# Designing a minibinder for a phage tail assembly chaperone-like protein

A tryptophan, with its broad aromatic face, sits among charged residues on a helix of our target, a bacterial protein containing a phage tail assembly chaperone-like domain. We start with a 75-residue minibinder.

Target sequence: MTRFHKTSAGNVPYTAEEETARDIEEQAWADGEDARELDAIRAQRNHLLSETDWMANSDVVMTDDWKEYRQALRDITNNNTIYADVVWPDKP

Starting binder: SKYILSDSNLFKLKILFLNFLKKNPHISVEKAKEAFKLFKEYQKEGYFPDFDESKSMEELEEIFEKKLEEILYSN

Co-folded model of the target and the binder:
């Protein structure tokens, strides 16, 4: 597909050299996409888990609903690899 | 040359948004998605003239984070 620079004077097509360089750049970014998606999912999961870590203390009785919530979070990456598509479990 | 961030560079916005989410996991996913939608609309309308093709990814990230935070906290 033809790419364009958007300028104040209008759209300017990429040259053949720019198209080739951009294809290489886009492939390099695409090669890292899975890792970036998973990193974002893991960061969110770890944050949500940290909000409930006090319940894992032996002095607190954790209800089954909270155990299920925490387990759903621990398992979130089993079937989710795209951050925008993750359906996060609801807090009890 | 002055390049406005074009449709050919929109893949960079996804990368910047994922990096923002990774760095800010305390922000509600829904609020972050709404702010990102507004950022894209404002960028298309030309409200961010310094957000252009001449910038490195590091520079774009700095501008993106600042503007997204302004959107999140302007209400």

All structures and outcomes here come from computation, not measurement. Each mutant is made from the reference, the best design so far, and its replacement is carried forward only if it is predicted to bind better.

## 1. V29P

Problem: Is the V29P version predicted to be a better binder than the starting design?

Solution: Yes, far better, and it becomes the reference. In the binder's second helix, proline keeps valine's packing against target Q44, Y83 and W88. The binder shifts, its K12 gaining a salt bridge to target E26 while its S8 loses hydrogen bonds. Proline's rigidity may favor this new seating.

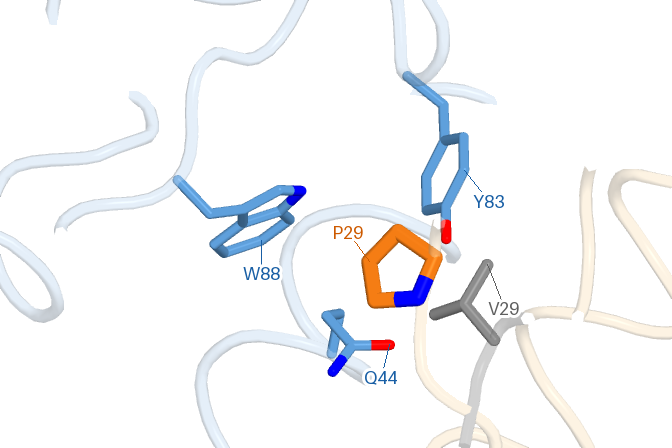
V29P beside target Q44, Y83 and W88, with the old side chain gray, the new one orange and target residues blue. Dashes in these pictures mark polar contacts in a single prediction; the text goes by what most predictions agree on, which may be fewer bonds.

## 2. D52S

Problem: Following D52S, how does predicted binding compare with the reference?

Solution: It is far worse. This binder loop position trades a salt bridge with target K6 for a backbone hydrogen bond with target F4. Neutral serine cannot pair charges with lysine, which probably contributes to the loss.

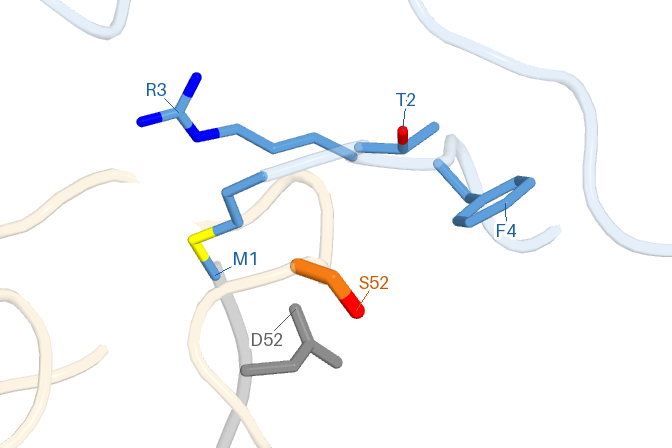
D52S near target R3 and F4, with the old binder overlaid on the new arrangement.

## 3. K33W

Problem: Is K33W predicted to bind better, worse or the same?

Solution: Far worse. From the binder's second helix, lysine hydrogen-bonds to the backbone of target A84. With tryptophan, the binder cannot be placed reliably, perhaps because the ring is too bulky here.

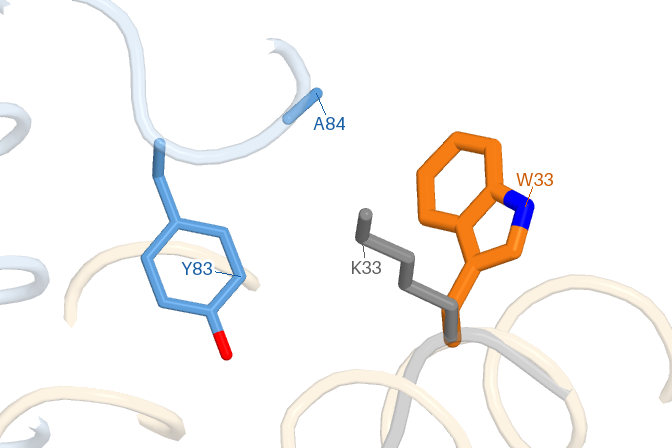
K33W overlaid on the earlier design's placement, near target Y83 and A84.

## 4. E61L

Problem: Is E61L worth synthesizing for tighter binding?

Solution: No, it is predicted to bind far worse. Glutamate in the binder's third helix rests against target W29. Leucine might seem a natural partner for that ring, yet no dependable complex emerges, and the contacts do not explain why.

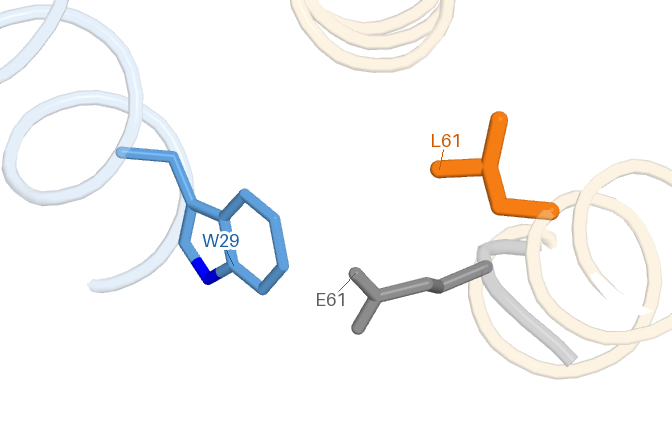
E61L overlaid on the earlier design's placement, near target W29.

## 5. K55P

Problem: Does K55P improve predicted affinity?

Solution: No, it is about equal. The binder's loop lysine lies near the like charge of target K6 and makes a backbone hydrogen bond to target R22. Proline only grazes target Y14 and R22, so relieved repulsion may offset the lost bond.

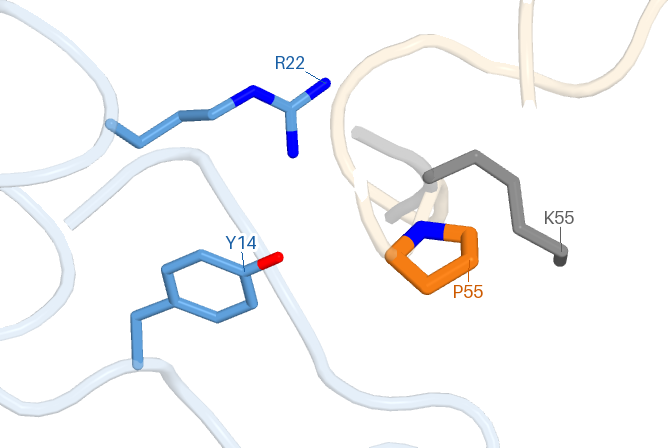
K55P beside target Y14 and R22.

## 6. D52W

Problem: Is the D52W version expected to be a better binder?

Solution: No, a poorer one. Tryptophan finds no lasting contact, and the binder shifts. Like serine, it gives up the salt bridge to target K6, suggesting that this loop position needs its negative charge.

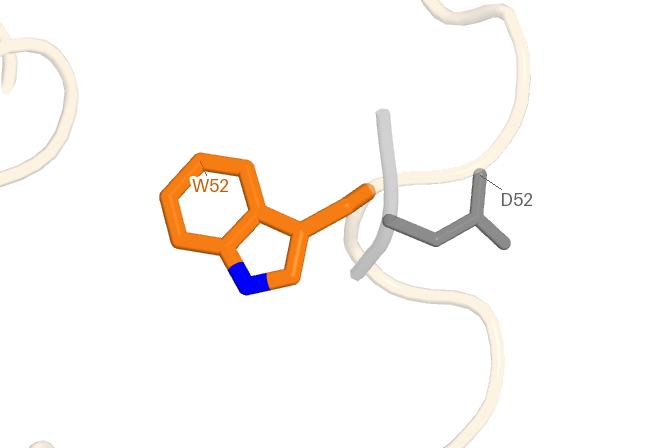
D52W with the old binder overlaid on the new arrangement and no target residue close enough to draw.

## 7. K12R

Problem: After K12R, how does modelled binding compare?

Solution: It is comparable. In the binder's first helix, lysine pairs with target E26. Arginine pairs with target E25 instead and approaches positively charged target R22 as the binder shifts. Either basic side chain seems to suit this acidic patch.

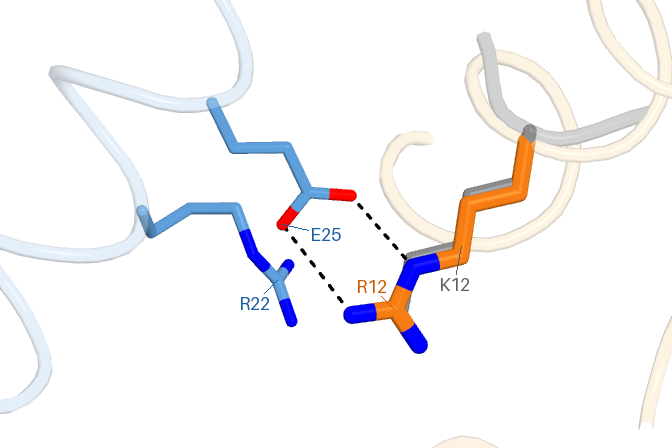
K12R near target R22 and E25, with the old binder overlaid on the new arrangement.

## 8. E58N

Problem: Is predicted binding better, worse or the same with E58N?

Solution: About the same. Glutamate in the binder's third helix merely brushes target E25 and W29, whereas asparagine hydrogen-bonds to both. Binder N19 meanwhile loses its hydrogen bond to target R36, so gains and losses may cancel.

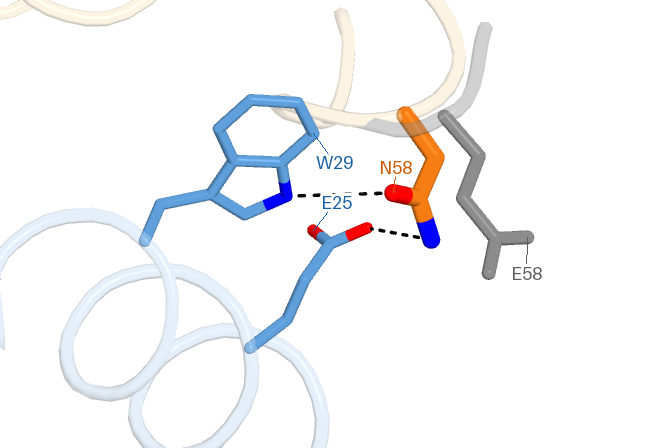
E58N beside target E25 and W29.

## 9. K22E

Problem: If the goal is tighter binding, is K22E worth making?

Solution: Probably not, as predicted binding looks unchanged. Lysine in the binder's first helix forms a salt bridge with target D39. Glutamate loses the bridge but still lies against D39, suggesting that this charge pair contributes little.

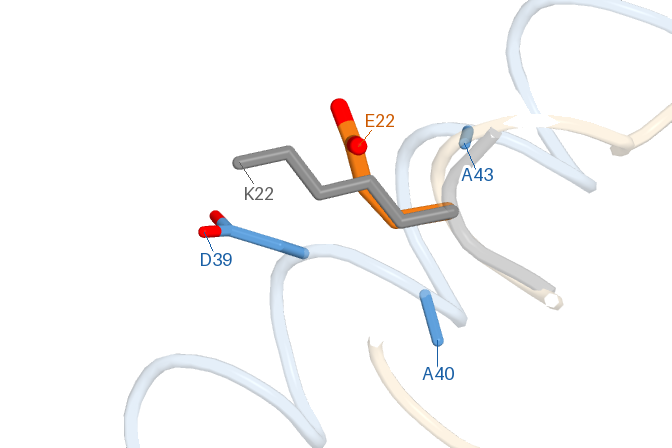
K22E beside target D39, A40 and A43.

## 10. K55E

Problem: Does K55E give better computed affinity?

Solution: No, far poorer. Glutamate hydrogen-bonds to target H5, and lysine's backbone bond to target R22 disappears. Proline also loses that bond without penalty, so the cause probably lies elsewhere. Another acid near binder D52 and E53 may rearrange the loop.

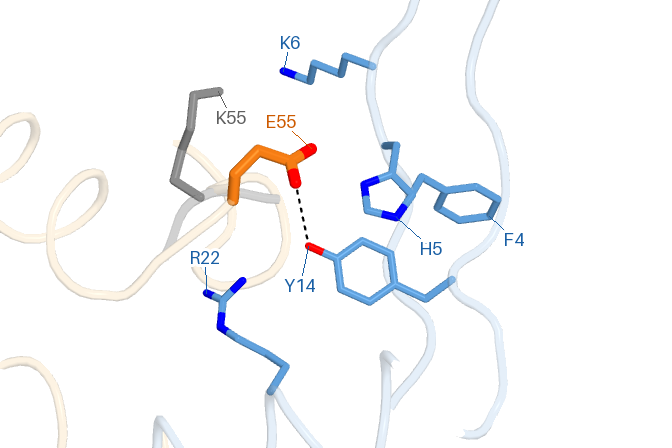
K55E near target H5, K6 and R22.

## 11. S54P

Problem: Is the S54P version predicted to outdo the reference?

Solution: No, they are on par. The binder's loop serine makes a backbone hydrogen bond to target Y14, while proline has no persistent contact. The binder shifts and its K12 loses target E26, but its F11 settles against target R22, E25 and E26, possibly compensating.

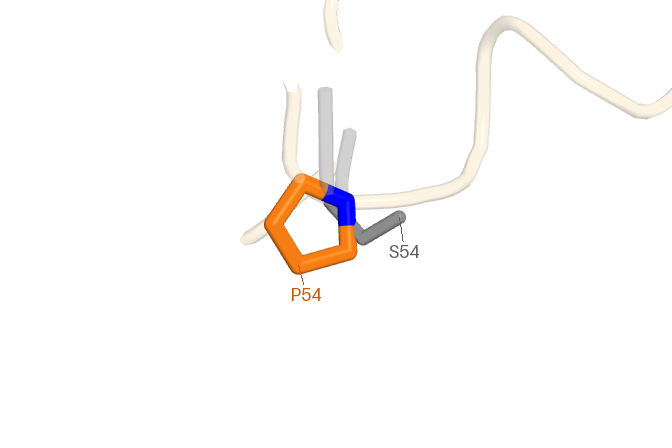
S54P with the old binder overlaid on the new arrangement and no target residue close enough to draw.

## 12. L18W

Problem: With L18W, how does expected binding compare?

Solution: It is comparable. Leucine in the binder's first helix lies against target R36 and E37. Tryptophan touches both and also reaches target W29, but the binder sits differently. The larger ring apparently fits without adding any advantage.

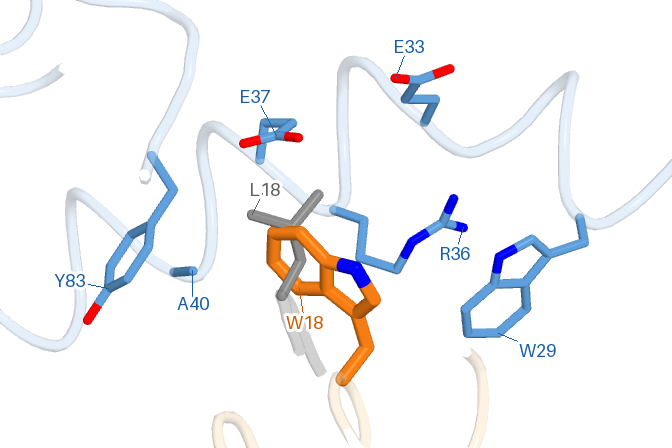
L18W near target W29, R36 and E37.

## 13. P25L

Problem: Is P25L better, worse or the same in predicted binding?

Solution: Far worse. Proline, in the loop after the binder's first helix, nestles against target A43 and H47. Leucine leaves the binder's placement uncertain. Proline's compact ring may both shape the turn and fit this surface.

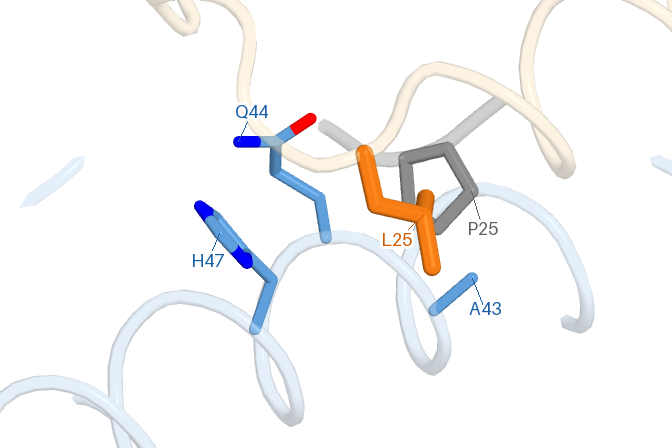
P25L near target A43, Q44 and H47.

## 14. L21Y

Problem: Does L21Y merit synthesis as a tighter binder?

Solution: No, its predicted binding is far worse. Leucine in the binder's first helix fits against target A40 and Y83. Tyrosine yields no convincing complex, plausibly because this nonpolar spot cannot accommodate its longer ring and hydroxyl.

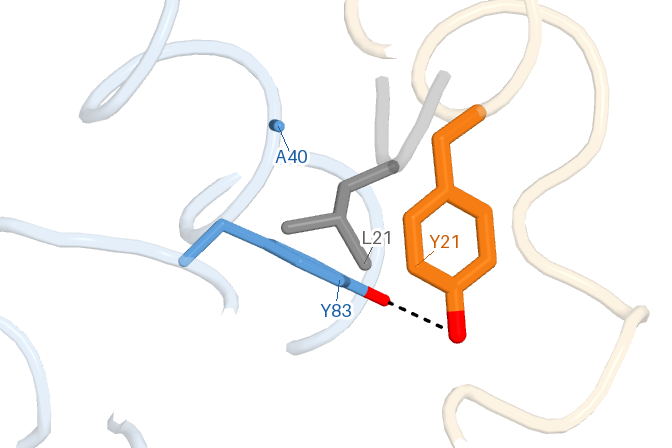
L21Y near target A40 and Y83.

## 15. K33I

Problem: Does K33I raise predicted affinity?

Solution: No, it stays about equal. Isoleucine exchanges lysine's hydrogen bond to target A84 for packing against target Y83. The bond therefore looks replaceable, which points to size as tryptophan's difficulty at this position.

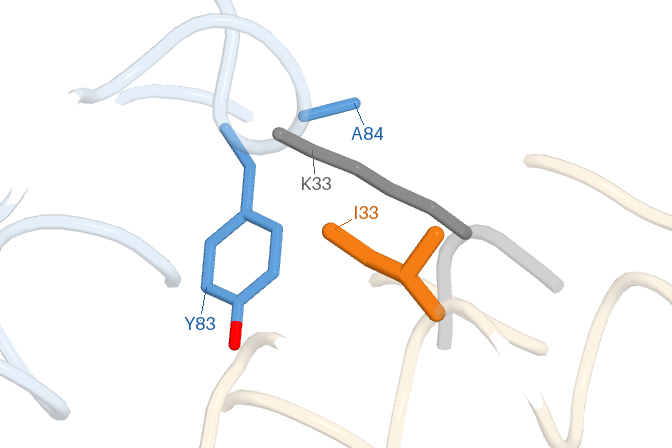
K33I beside target Y83 and A84.

## 16. I15G

Problem: Is the I15G version predicted to be a better binder?

Solution: Yes, and it becomes the reference. Isoleucine in the binder's first helix presses against target W29 and R36, which glycine hardly reaches. Binder L16 now packs against W29, L18 against Y83 and N19 against R36, although L21 and P29 lose some packing. Glycine usually destabilizes helices, but removing a side chain here may let its neighbors settle onto the target.

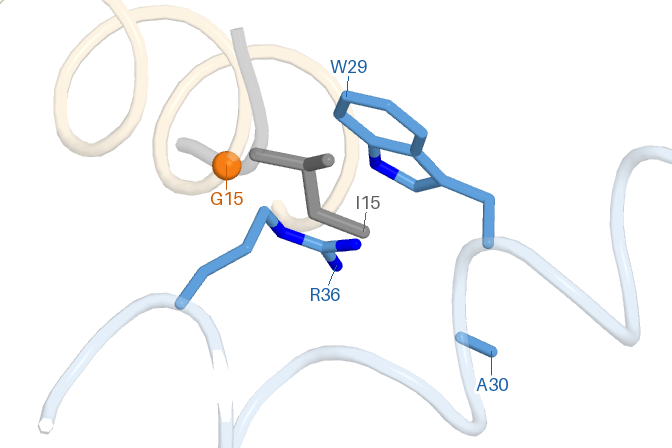
I15G near target W29, A30 and R36.

## 17. Y73K

Problem: Following Y73K, how does predicted binding compare?

Solution: It is comparable. In the binder's third helix, neither tyrosine nor lysine maintains contact with the target, which probably explains the indifference.

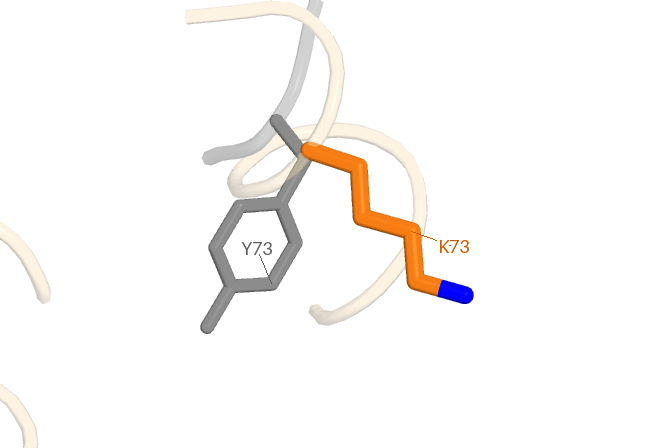
Y73K, with no target residue close enough to draw.

## What the predictions favor

The best design is V29P+I15G, predicted to bind far better than the start and with a confidently modelled interface.

Final binder: SKYILSDSNLFKLKGLFLNFLKKNPHISPEKAKEAFKLFKEYQKEGYFPDFDESKSMEELEEIFEKKLEEILYSN

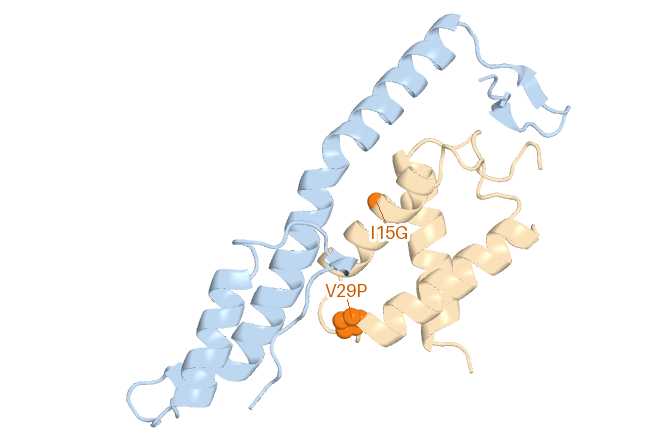
The final complex, with the target pale blue, the binder pale orange and side chains that differ from the start shown as orange spheres.

The predictions favor a binder helix laid along the target's helical face, with nonpolar side chains for packing: binder L16 against target W29, L18 against R36, E37, A40 and Y83, and L21 against Y83. Binder M57 also covers W29. They favor glycine over isoleucine at binder position 15, and proline at 25 and 29. Neither G15 nor P29 is a main contact in the final complex, so both may act through shape.

Among charges, the clearest preference is for binder D52 opposite target K6, in a loop whose backbone also hydrogen-bonds to target Y14 and R22. Binder position 12 accepts lysine or arginine facing target E25 and E26. Binder K14 pairs with target E33 and E37 but is untested, while the bridge from binder K22 to target D39 appears optional.

The predictions argue against tyrosine at binder position 21, tryptophan at 33, leucine at 25 or 61, glutamate at 55 and loss of the acid at 52. On this target, fit seems to matter more than added bulk or extra hydrogen bonds.